# Fitting a nanobody to a tetratricopeptide repeat protein

How can a binder cover exposed hydrophobic side chains while also satisfying the charged groups around them? That is the problem at this largely helical site on a tetratricopeptide repeat-containing protein from Tessaracoccus bendigoensis, where phenylalanines and aliphatic residues lie among aspartates, lysines and arginines.

Target sequence: MPVYERIGDTRSRAVTMGKIADILARQGQVVEALSLWLEALPVFESIQEPFSIGFAAIRIAQLQHFADEDSAARISLDKAESAFSSVDNADGVAACQKLRRAWFEER

Starting nanobody (VHH) sequence: QVQLQESGGGLVQPGGSLRLSCAASGSDLDIYMSGWYRQPPGKQREWVATIISELLTVYADSVKGRFAISRDNAKNTVYLQMNDLKPEDTAVYYCNASTGRSQSWGQGTQVTVSS

Here is the predicted structure of the unmutated complex.
């Protein structure tokens, strides 16, 4: 099996994990949703997709914050902002900054 | 490739409401994040709101409490409900959508709040 085909299958699986994680999160299954996002994130990091890294990390941060794990949430949010900044995704950077203020500074 | 089409703009009195829609079509509709921006007359485009999931929405301070972003995944459509509109909300409103690799932008819809 060619390496690029195996990598493509792995990426598609990670995208599907994220979609399932979002469904589980809507149903209140925080631990299961977090587990899936934590499995997906290293895949996106290994293929160096900053948009996908940012999306996964910001959702991990939200689930960690919801689970009252704010030390971990801060780390994940910083990762998300760094990934979005690396591709000049102003939407992602602004979202991270607003969430940091809301969760950790004034609200 | 994702194409975005805004609709729902128009002329409204101060204090009124409008709902903008942003319909996505095309291939690879794995959209992870969507948002709204606006460009007031003679000013730079400014960020308004972003939806990352139905559980994660963020807003600019100037619209928080008045605007609500939402998404209907079955229709691939993002909405911006705008309440208590003010003259300073007058702008062309643009939606965007981010996939894992790129962003797409709509053509814009005019919102005019006139006393």
């Amino acid at each position: 099996m060619p390496v690029y085909e195996r990598i493509g299958d792995t990426r598609s699986r990670a995208v599907t994990m994220g979609k399932i994680a979002d469904i589980l999160a809507r149903q209140g299954q925080v631990v299961e949703a977090l587990s899936l996002w934590l499995e997906a994130l290293p895949v996106f990091e290994s293929i160096q997709e900053p948009f996908s890294i940012g999306f996964a990390a910001i959702r991990i941060a939200q689930l960690q914050h919801f689970a009252d794990e704010d030390s971990a949430a801060r780390i994940s949010l910083d990762k998300a902002e760094s990934a979005f900044s690396s591709v000049d995704n102003a939407d992602g950077v602004a979202a991270c900054q607003k969430l940091r203020r809301a969760w950790f500074e004034e609200r | 490739q994702v194409q975005l089409q805004e609709s729902g703009g128009g002329l409204v009195q101060p204090g009124g409401s409008l709902r903008l829609s942003c319909a996505a079509s095309g291939s690879d509709l794995d959209i992870y994040m969507s948002g709204w921006y606006r460009q007031p007359p003679g000013k730079q485009r400014e960020w308004v709101a972003t939806i990352i999931s139905e559980l994660l929405t963020v807003y600019a301070d100037s619209v928080k409490g008045r605007f609500a972003i939402s998404r209907d995944n079955a229709k691939n459509t993002v909405y911006l409900q705008m309440n208590d509109l003010k003259p300073e909300d007058t702008a062309v409103y643009y939606c965007n959508a981010s996939t894992g690799r790129s962003q797409s932008w709509g053509q814009g819809t005019q919102v005019t709040v006139s006393s």

Every structure and binding effect here is a prediction from computer-modelled interfaces, not a measurement. Residues are numbered sequentially along each chain, without an antibody numbering scheme. All mutations are in the nanobody, and each design is compared with the working design, the best one so far, which stays in place unless a replacement is stated.

## 1. What does Tyr32Phe + Ser53Tyr do?

Prediction: Binding is much weaker, and the model finds no reliable pose. In the starting design, Tyr32 of CDR1 rests against the target's Phe55, while Ser53 of CDR2 grazes its Arg59 and Gln62. One mutation removes a hydroxyl and the other adds a bulky ring, and their effects cannot be separated.

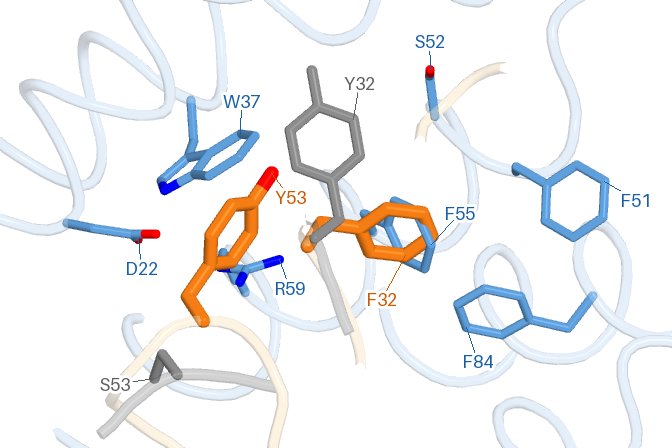
Tyr32Phe + Ser53Tyr overlaid on the earlier pose near target Phe55 and Arg59, with old side chains gray, new ones orange and target residues blue. These views use one predicted model apiece and draw its polar contacts as dashes; the discussion ignores those that don't recur across predictions.

## 2. How does Thr50Ser fare?

Prediction: Much weaker binding follows, with no trustworthy placement of the nanobody. Thr50 in CDR2 only brushes the target's Asp91, so its contacts do not explain the loss. Serine keeps the hydroxyl but lacks the methyl group, which may help support the binding surface.

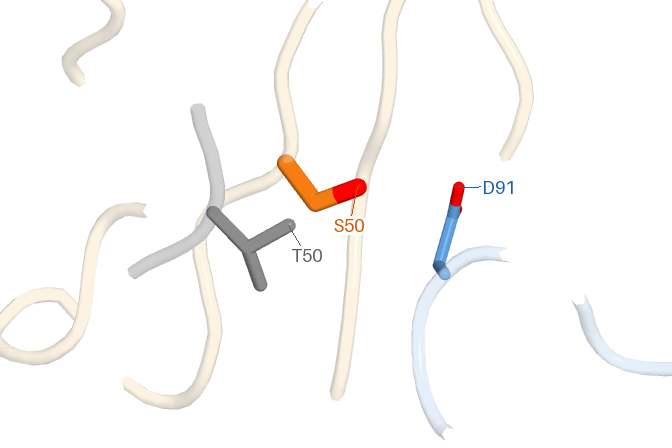
Thr50Ser beside target Asp91.

## 3. What follows from Leu55Thr?

Prediction: This design binds much more weakly, and its pose is uncertain. Leu55 in CDR2 lies against the target's Ala25 and forms a backbone hydrogen bond to its Gln62. Threonine is shorter, more polar and branched next to the backbone, so it may both cover less surface and disturb that bond.

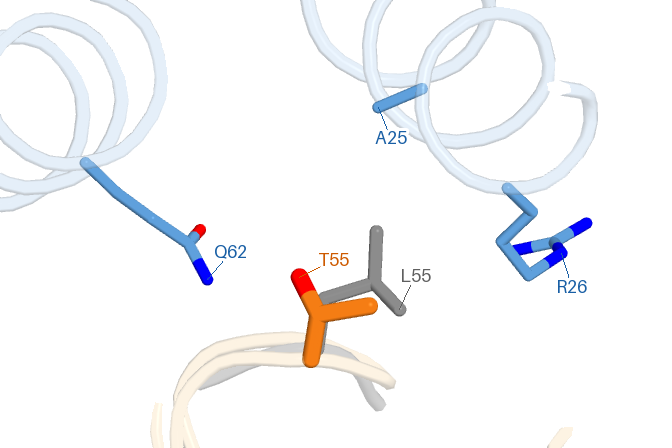
Leu55Thr overlaid on the earlier pose, with target Ala25, Arg26 and Gln62.

## 4. What is the effect of Ile52Leu?

Prediction: Binding is weaker, and no dependable complex emerges. Ile52 in CDR2 sits against the target's Ile58 and Arg59. Leucine has the same size and a similar hydrophobicity but branches farther out, suggesting that shape matters here.

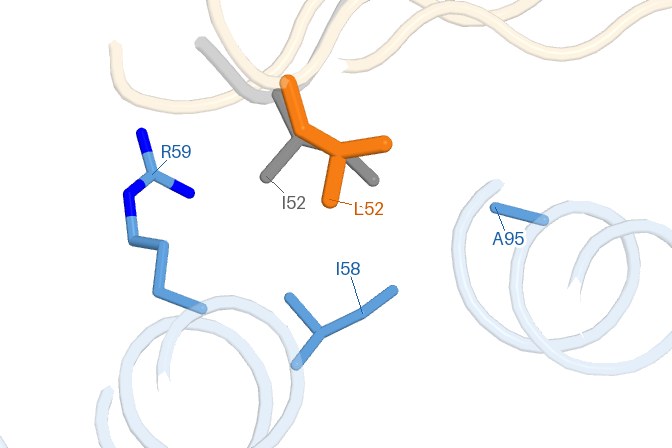
Ile52Leu with target Ile58, Arg59 and Ala95.

## 5. What happens with Tyr32Arg + Gly100Ser?

Prediction: Binding is much stronger, and this becomes the working design. Tyr32 lay against the target's Phe55, whereas Arg32 reaches both Phe51 and Phe55, perhaps because a flexible chain follows the rings more easily. Ser100 in CDR3, like the glycine before it, only skims the target's Arg11, Phe51 and Ser52.

Elsewhere, the nanobody's Met33 gains contact with target Phe51, Thr50 hydrogen-bonds to target Asp91, and Leu55 meets target Arg26, while Ile52 leaves target Arg59. Neither mutation is tested alone, so the gain belongs to the pair.

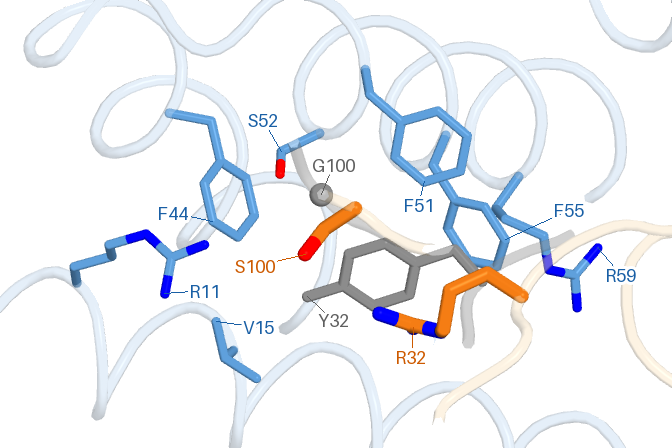
Tyr32Arg + Gly100Ser near target Arg11, Phe51, Ser52 and Phe55.

## 6. Where does Arg32Phe lead?

Prediction: The result is much weaker binding. Phe32 keeps contact with the target's Phe55 but trades Phe51 for Val15, Lys19 and Trp37, adding a backbone hydrogen bond to Arg59. Meanwhile, the nanobody's Met33 loses target Phe51, Ile52 loses target Phe55, and Thr50 loses its hydrogen bond to target Asp91. The ring appears to find new partners at the expense of the central fit.

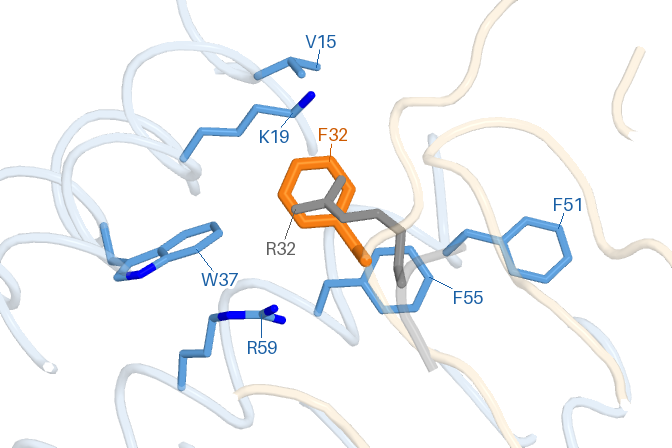
Arg32Phe among target Val15, Lys19, Trp37, Phe51, Phe55 and Arg59.

## 7. What does Met33Leu change?

Prediction: Binding becomes much weaker, leaving the pose unresolved. Met33 in CDR1 nestles among the target's Phe51, Phe55, Phe84 and Asp91. Methionine's slender chain and polarizable sulfur suit aromatic surroundings, and branched leucine probably cannot fill the space in the same way.

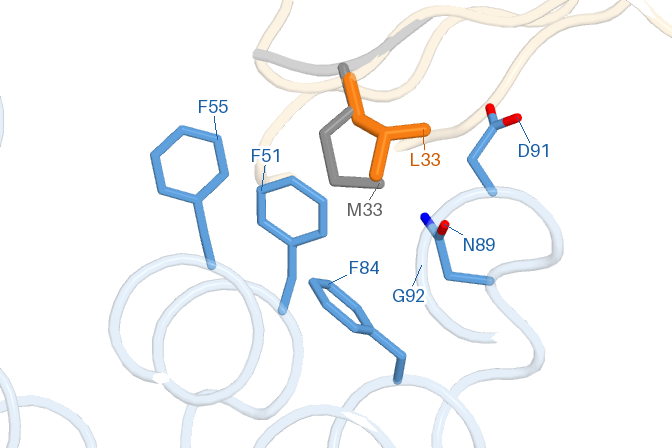
Met33Leu overlaid on the earlier pose, with target Phe51, Phe55, Phe84 and Asp91.

## 8. How does Thr50Lys + Val58Leu turn out?

Prediction: The pair makes binding much weaker, with no convincing docked arrangement. In CDR2, Thr50 hydrogen-bonds to the target's Asp91, and Val58 fits against its Ala95, Lys98 and Leu99. Lysine could in principle pair with the aspartate, but both replacements are larger, and either might crowd the interface.

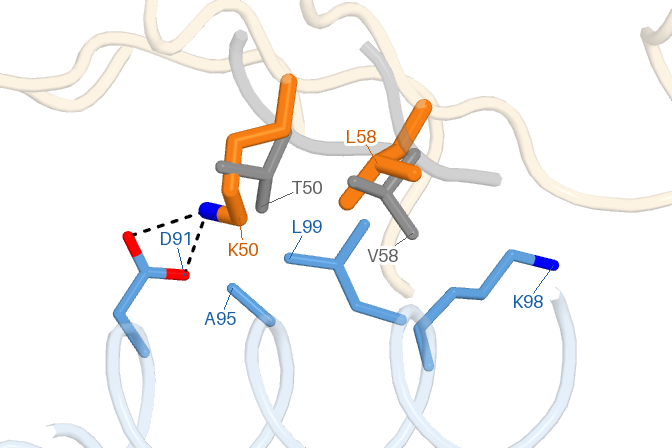
Thr50Lys + Val58Leu with target Asp91, Ala95, Lys98 and Leu99.

## 9. What comes of Leu29Ser?

Prediction: Binding is much weaker, and the model cannot settle on a pose. Leu29 in CDR1 has no lasting contact with the target, so contacts offer no explanation. It may instead anchor the loop that presents the nanobody's residues 32 and 33.

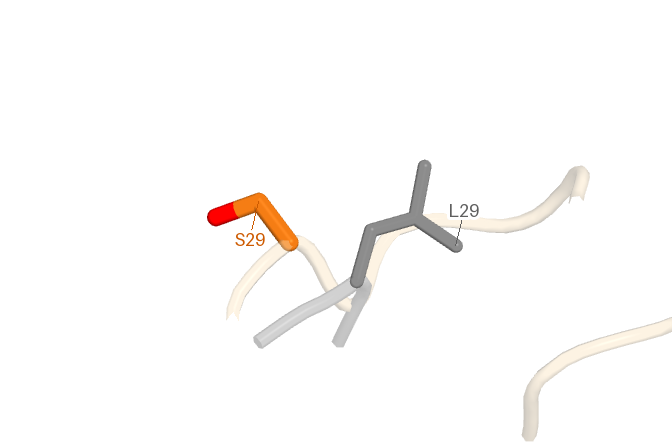
Leu29Ser overlaid on the earlier pose, with no target residue close enough to draw.

## 10. What does Ser53Trp do?

Prediction: It gives much weaker binding and no reliable complex. Ser53 lightly touches the target's Asp22 and Arg59. The large indole may simply lack room, which would also fit the result of design 1, where tyrosine occupies this position.

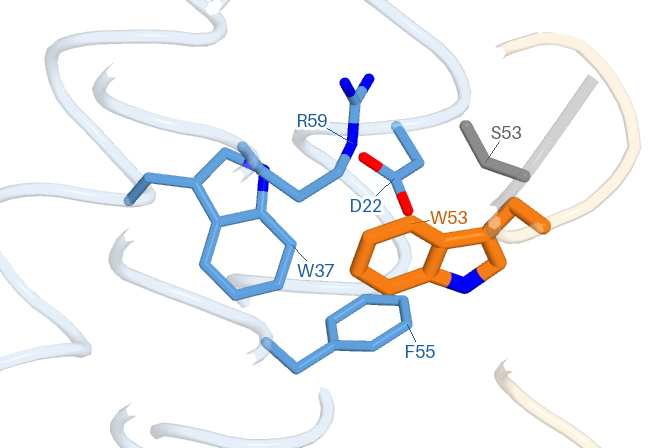
Ser53Trp overlaid on the earlier pose, with target Asp22, Trp37, Phe55 and Arg59.

## 11. How does Met33Leu + Thr57Pro fare?

Prediction: Binding is much weaker, and the placement is uncertain. The methionine among the target's phenylalanines is replaced, while Thr57 in CDR2 has no regular target partner. Proline restricts the backbone, but Met33Leu alone already causes a large loss, so proline's own effect is unknown.

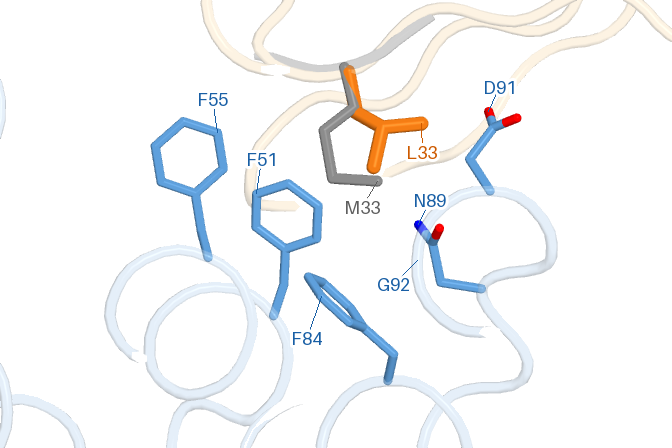
Met33Leu overlaid on the earlier pose near target Phe51, Phe55 and Phe84.

## 12. What follows from Arg101Ser + Ser102Gly?

Prediction: Binding is about the same. Neither CDR3 position touches the target consistently, before or after mutation, which may explain the tolerance. The nanobody's neighbouring Gln103 exchanges contact with target Asn89 for a hydrogen bond to target Asp91, without a net benefit.

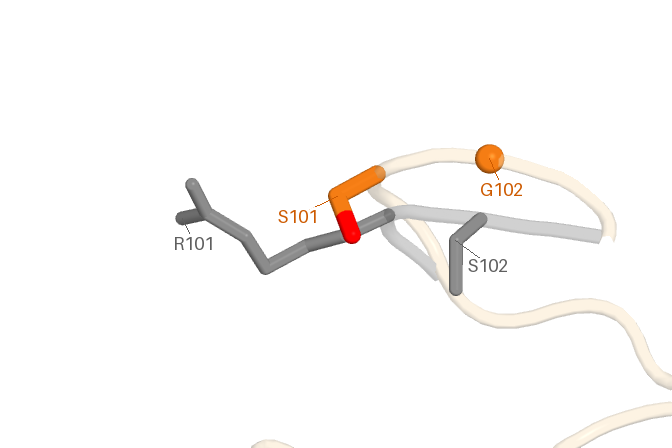
Arg101Ser + Ser102Gly, with no target residue close enough to draw.

## 13. What is the effect of Ser102Gly alone?

Prediction: Binding is essentially unchanged, so the working design keeps Ser102. Neither serine nor glycine here engages the target steadily. The nanobody's Ser53 gains a hydrogen bond to target Asp22, and Leu55 moves from target Ala25 toward Asp22 and Arg59, but these shifts bring no clear advantage.

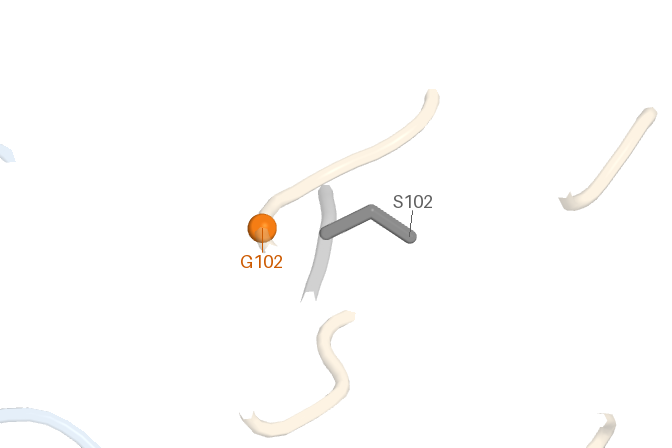
Ser102Gly, with no target residue close enough to draw.

## 14. What happens with Leu29Ser + Met33Leu?

Prediction: Together they make binding much weaker and yield no credible pose. Each does the same alone. The combination alters both a possible CDR1 anchor and the side chain that meets the target's phenylalanines, and neither mutation compensates for the other.

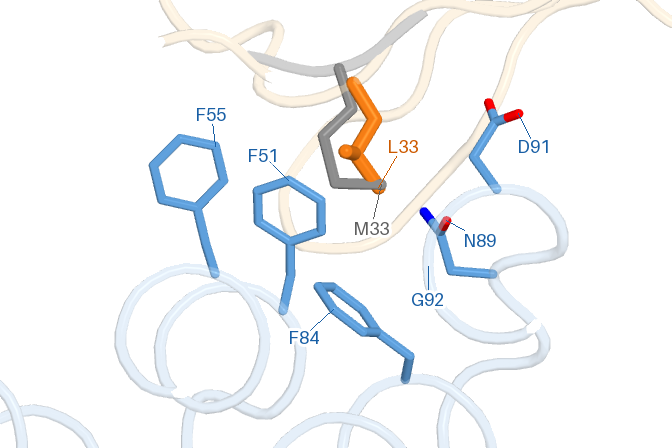
Met33Leu overlaid on the earlier pose near target Phe51, Phe55, Phe84 and Asp91.

## 15. Where does Asp30Asn + Thr99Leu lead?

Prediction: Binding is much weaker, with the nanobody's position left in doubt. Asp30 in CDR1 just reaches the target's Lys19, and Thr99 in CDR3 grazes its Phe51. Losing a negative charge near lysine or adding bulk near the ring could be responsible, but such light contacts do not settle the matter.

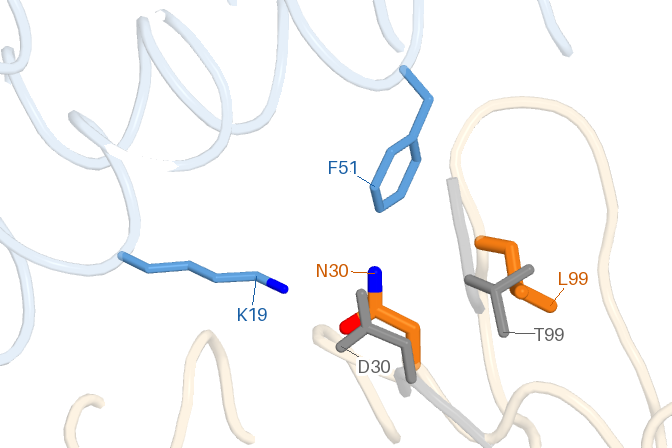
Asp30Asn + Thr99Leu overlaid on the earlier pose, with target Lys19 and Phe51.

## 16. How does Met33Phe + Leu56Tyr turn out?

Prediction: Much weaker binding results, and no pose is well supported. Met33 fits among the target's phenylalanines, and Leu56 in CDR2 lies against its Ile58, Gln62 and Leu99. Rigid rings may be too bulky for these spaces, although the loss cannot be assigned to either mutation.

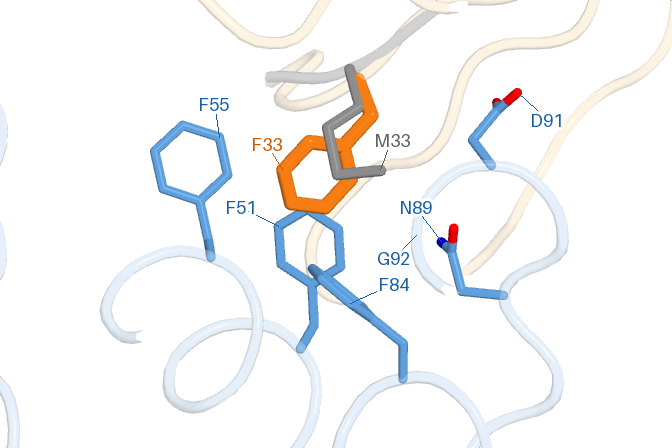
Met33Phe overlaid on the earlier pose near target Phe51, Phe55 and Phe84.

## 17. What does Arg32Glu change?

Prediction: Binding is stronger, making this the new working design. Glu32 lies against the target's Phe51 and Phe55 just as arginine did, so a flexible chain of either charge can serve. A negative charge may better suit the target's nearby Lys19, although Glu32 shows no salt bridge.

The nanobody's Ser53 now touches target Phe55 and hydrogen-bonds to target Asp22, while Leu55 trades target Ala25 for Asp22. That hydrogen bond also appears in design 13 without a gain, so it is unlikely to be the whole explanation.

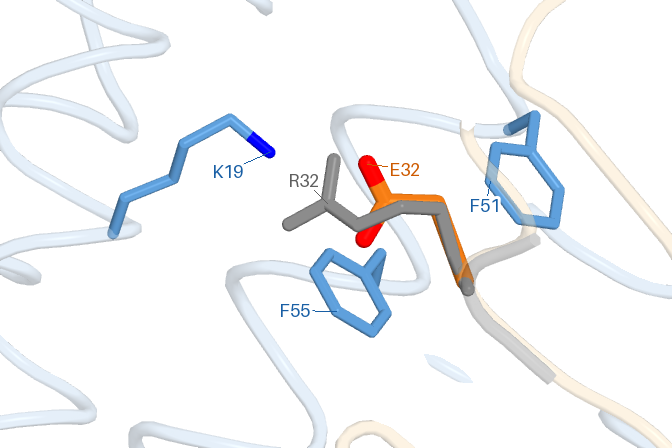
Arg32Glu with target Lys19, Phe51 and Phe55.

## 18. What comes of Ile52Trp?

Prediction: Binding turns much weaker, and the complex cannot be modelled reliably. Ile52 fits against the target's Phe55 and Ile58, where tryptophan probably overfills the space. With leucine also weaker, this position seems to favor isoleucine's particular shape.

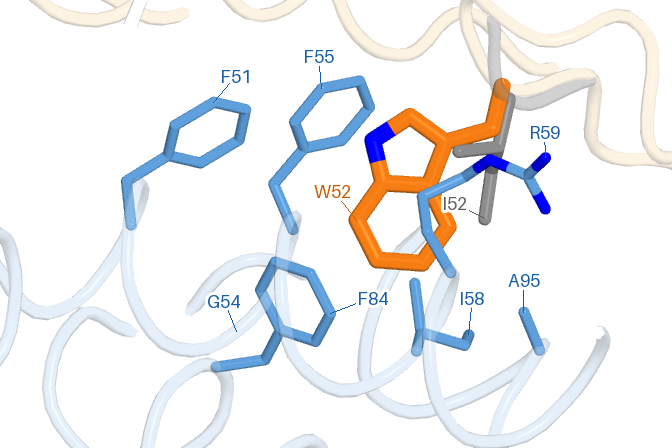
Ile52Trp overlaid on the earlier pose near target Phe55, Ile58 and Arg59.

## Which design is best overall?

Design 17 carries Tyr32Glu + Gly100Ser relative to the start. Its predicted binding is much stronger than the starting nanobody's, and its interface is modelled with confidence.

Final sequence: QVQLQESGGGLVQPGGSLRLSCAASGSDLDIEMSGWYRQPPGKQREWVATIISELLTVYADSVKGRFAISRDNAKNTVYLQMNDLKPEDTAVYYCNASTSRSQSWGQGTQVTVSS

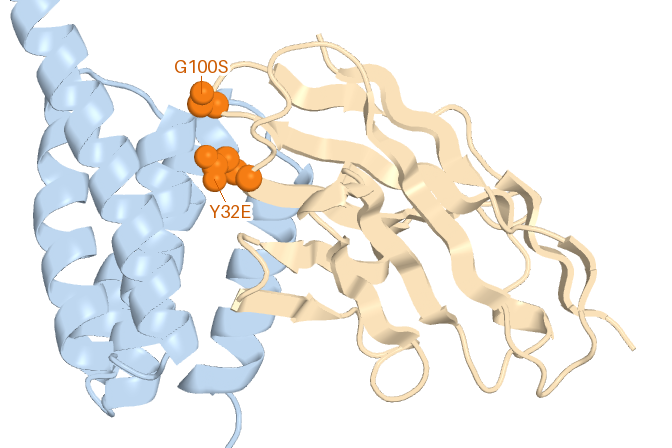
The final complex, with the target pale blue, the nanobody pale orange and side chains that differ from the start as orange spheres.

## What does this target want from a binder?

The predictions favor flexible side chains against the target's Phe51, Phe55 and Phe84: methionine at nanobody position 33, and glutamate ahead of arginine at 32. The nanobody's aliphatic Ile52, Leu56 and Val58 cover the neighbouring target surface around Ile58, Ala95 and Leu99. Its Leu55 rests on target Asp22, Arg26 and Arg59, and its framework Trp47 on target Ala94 and Lys98.

Polar partners complete the modelled interface. The target's Asp91 takes hydrogen bonds from the nanobody's Tyr37, Thr50 and Asn96, and its Asp22 takes one from the small Ser53. The nanobody's Asp30, Glu54 and Asp61 form salt bridges with target Lys19, Arg26 and Lys98, respectively, though none is tested in isolation.

The predictions favor keeping Leu29 and the accompanying Ser100, while nanobody positions 101 and 102 tolerate the smaller residues tried. They argue against phenylalanine at 32, tryptophan at 52 or 53, threonine at 55, and even conservative swaps at 33, 50 and 52, where exact shape appears to matter more than chemical similarity.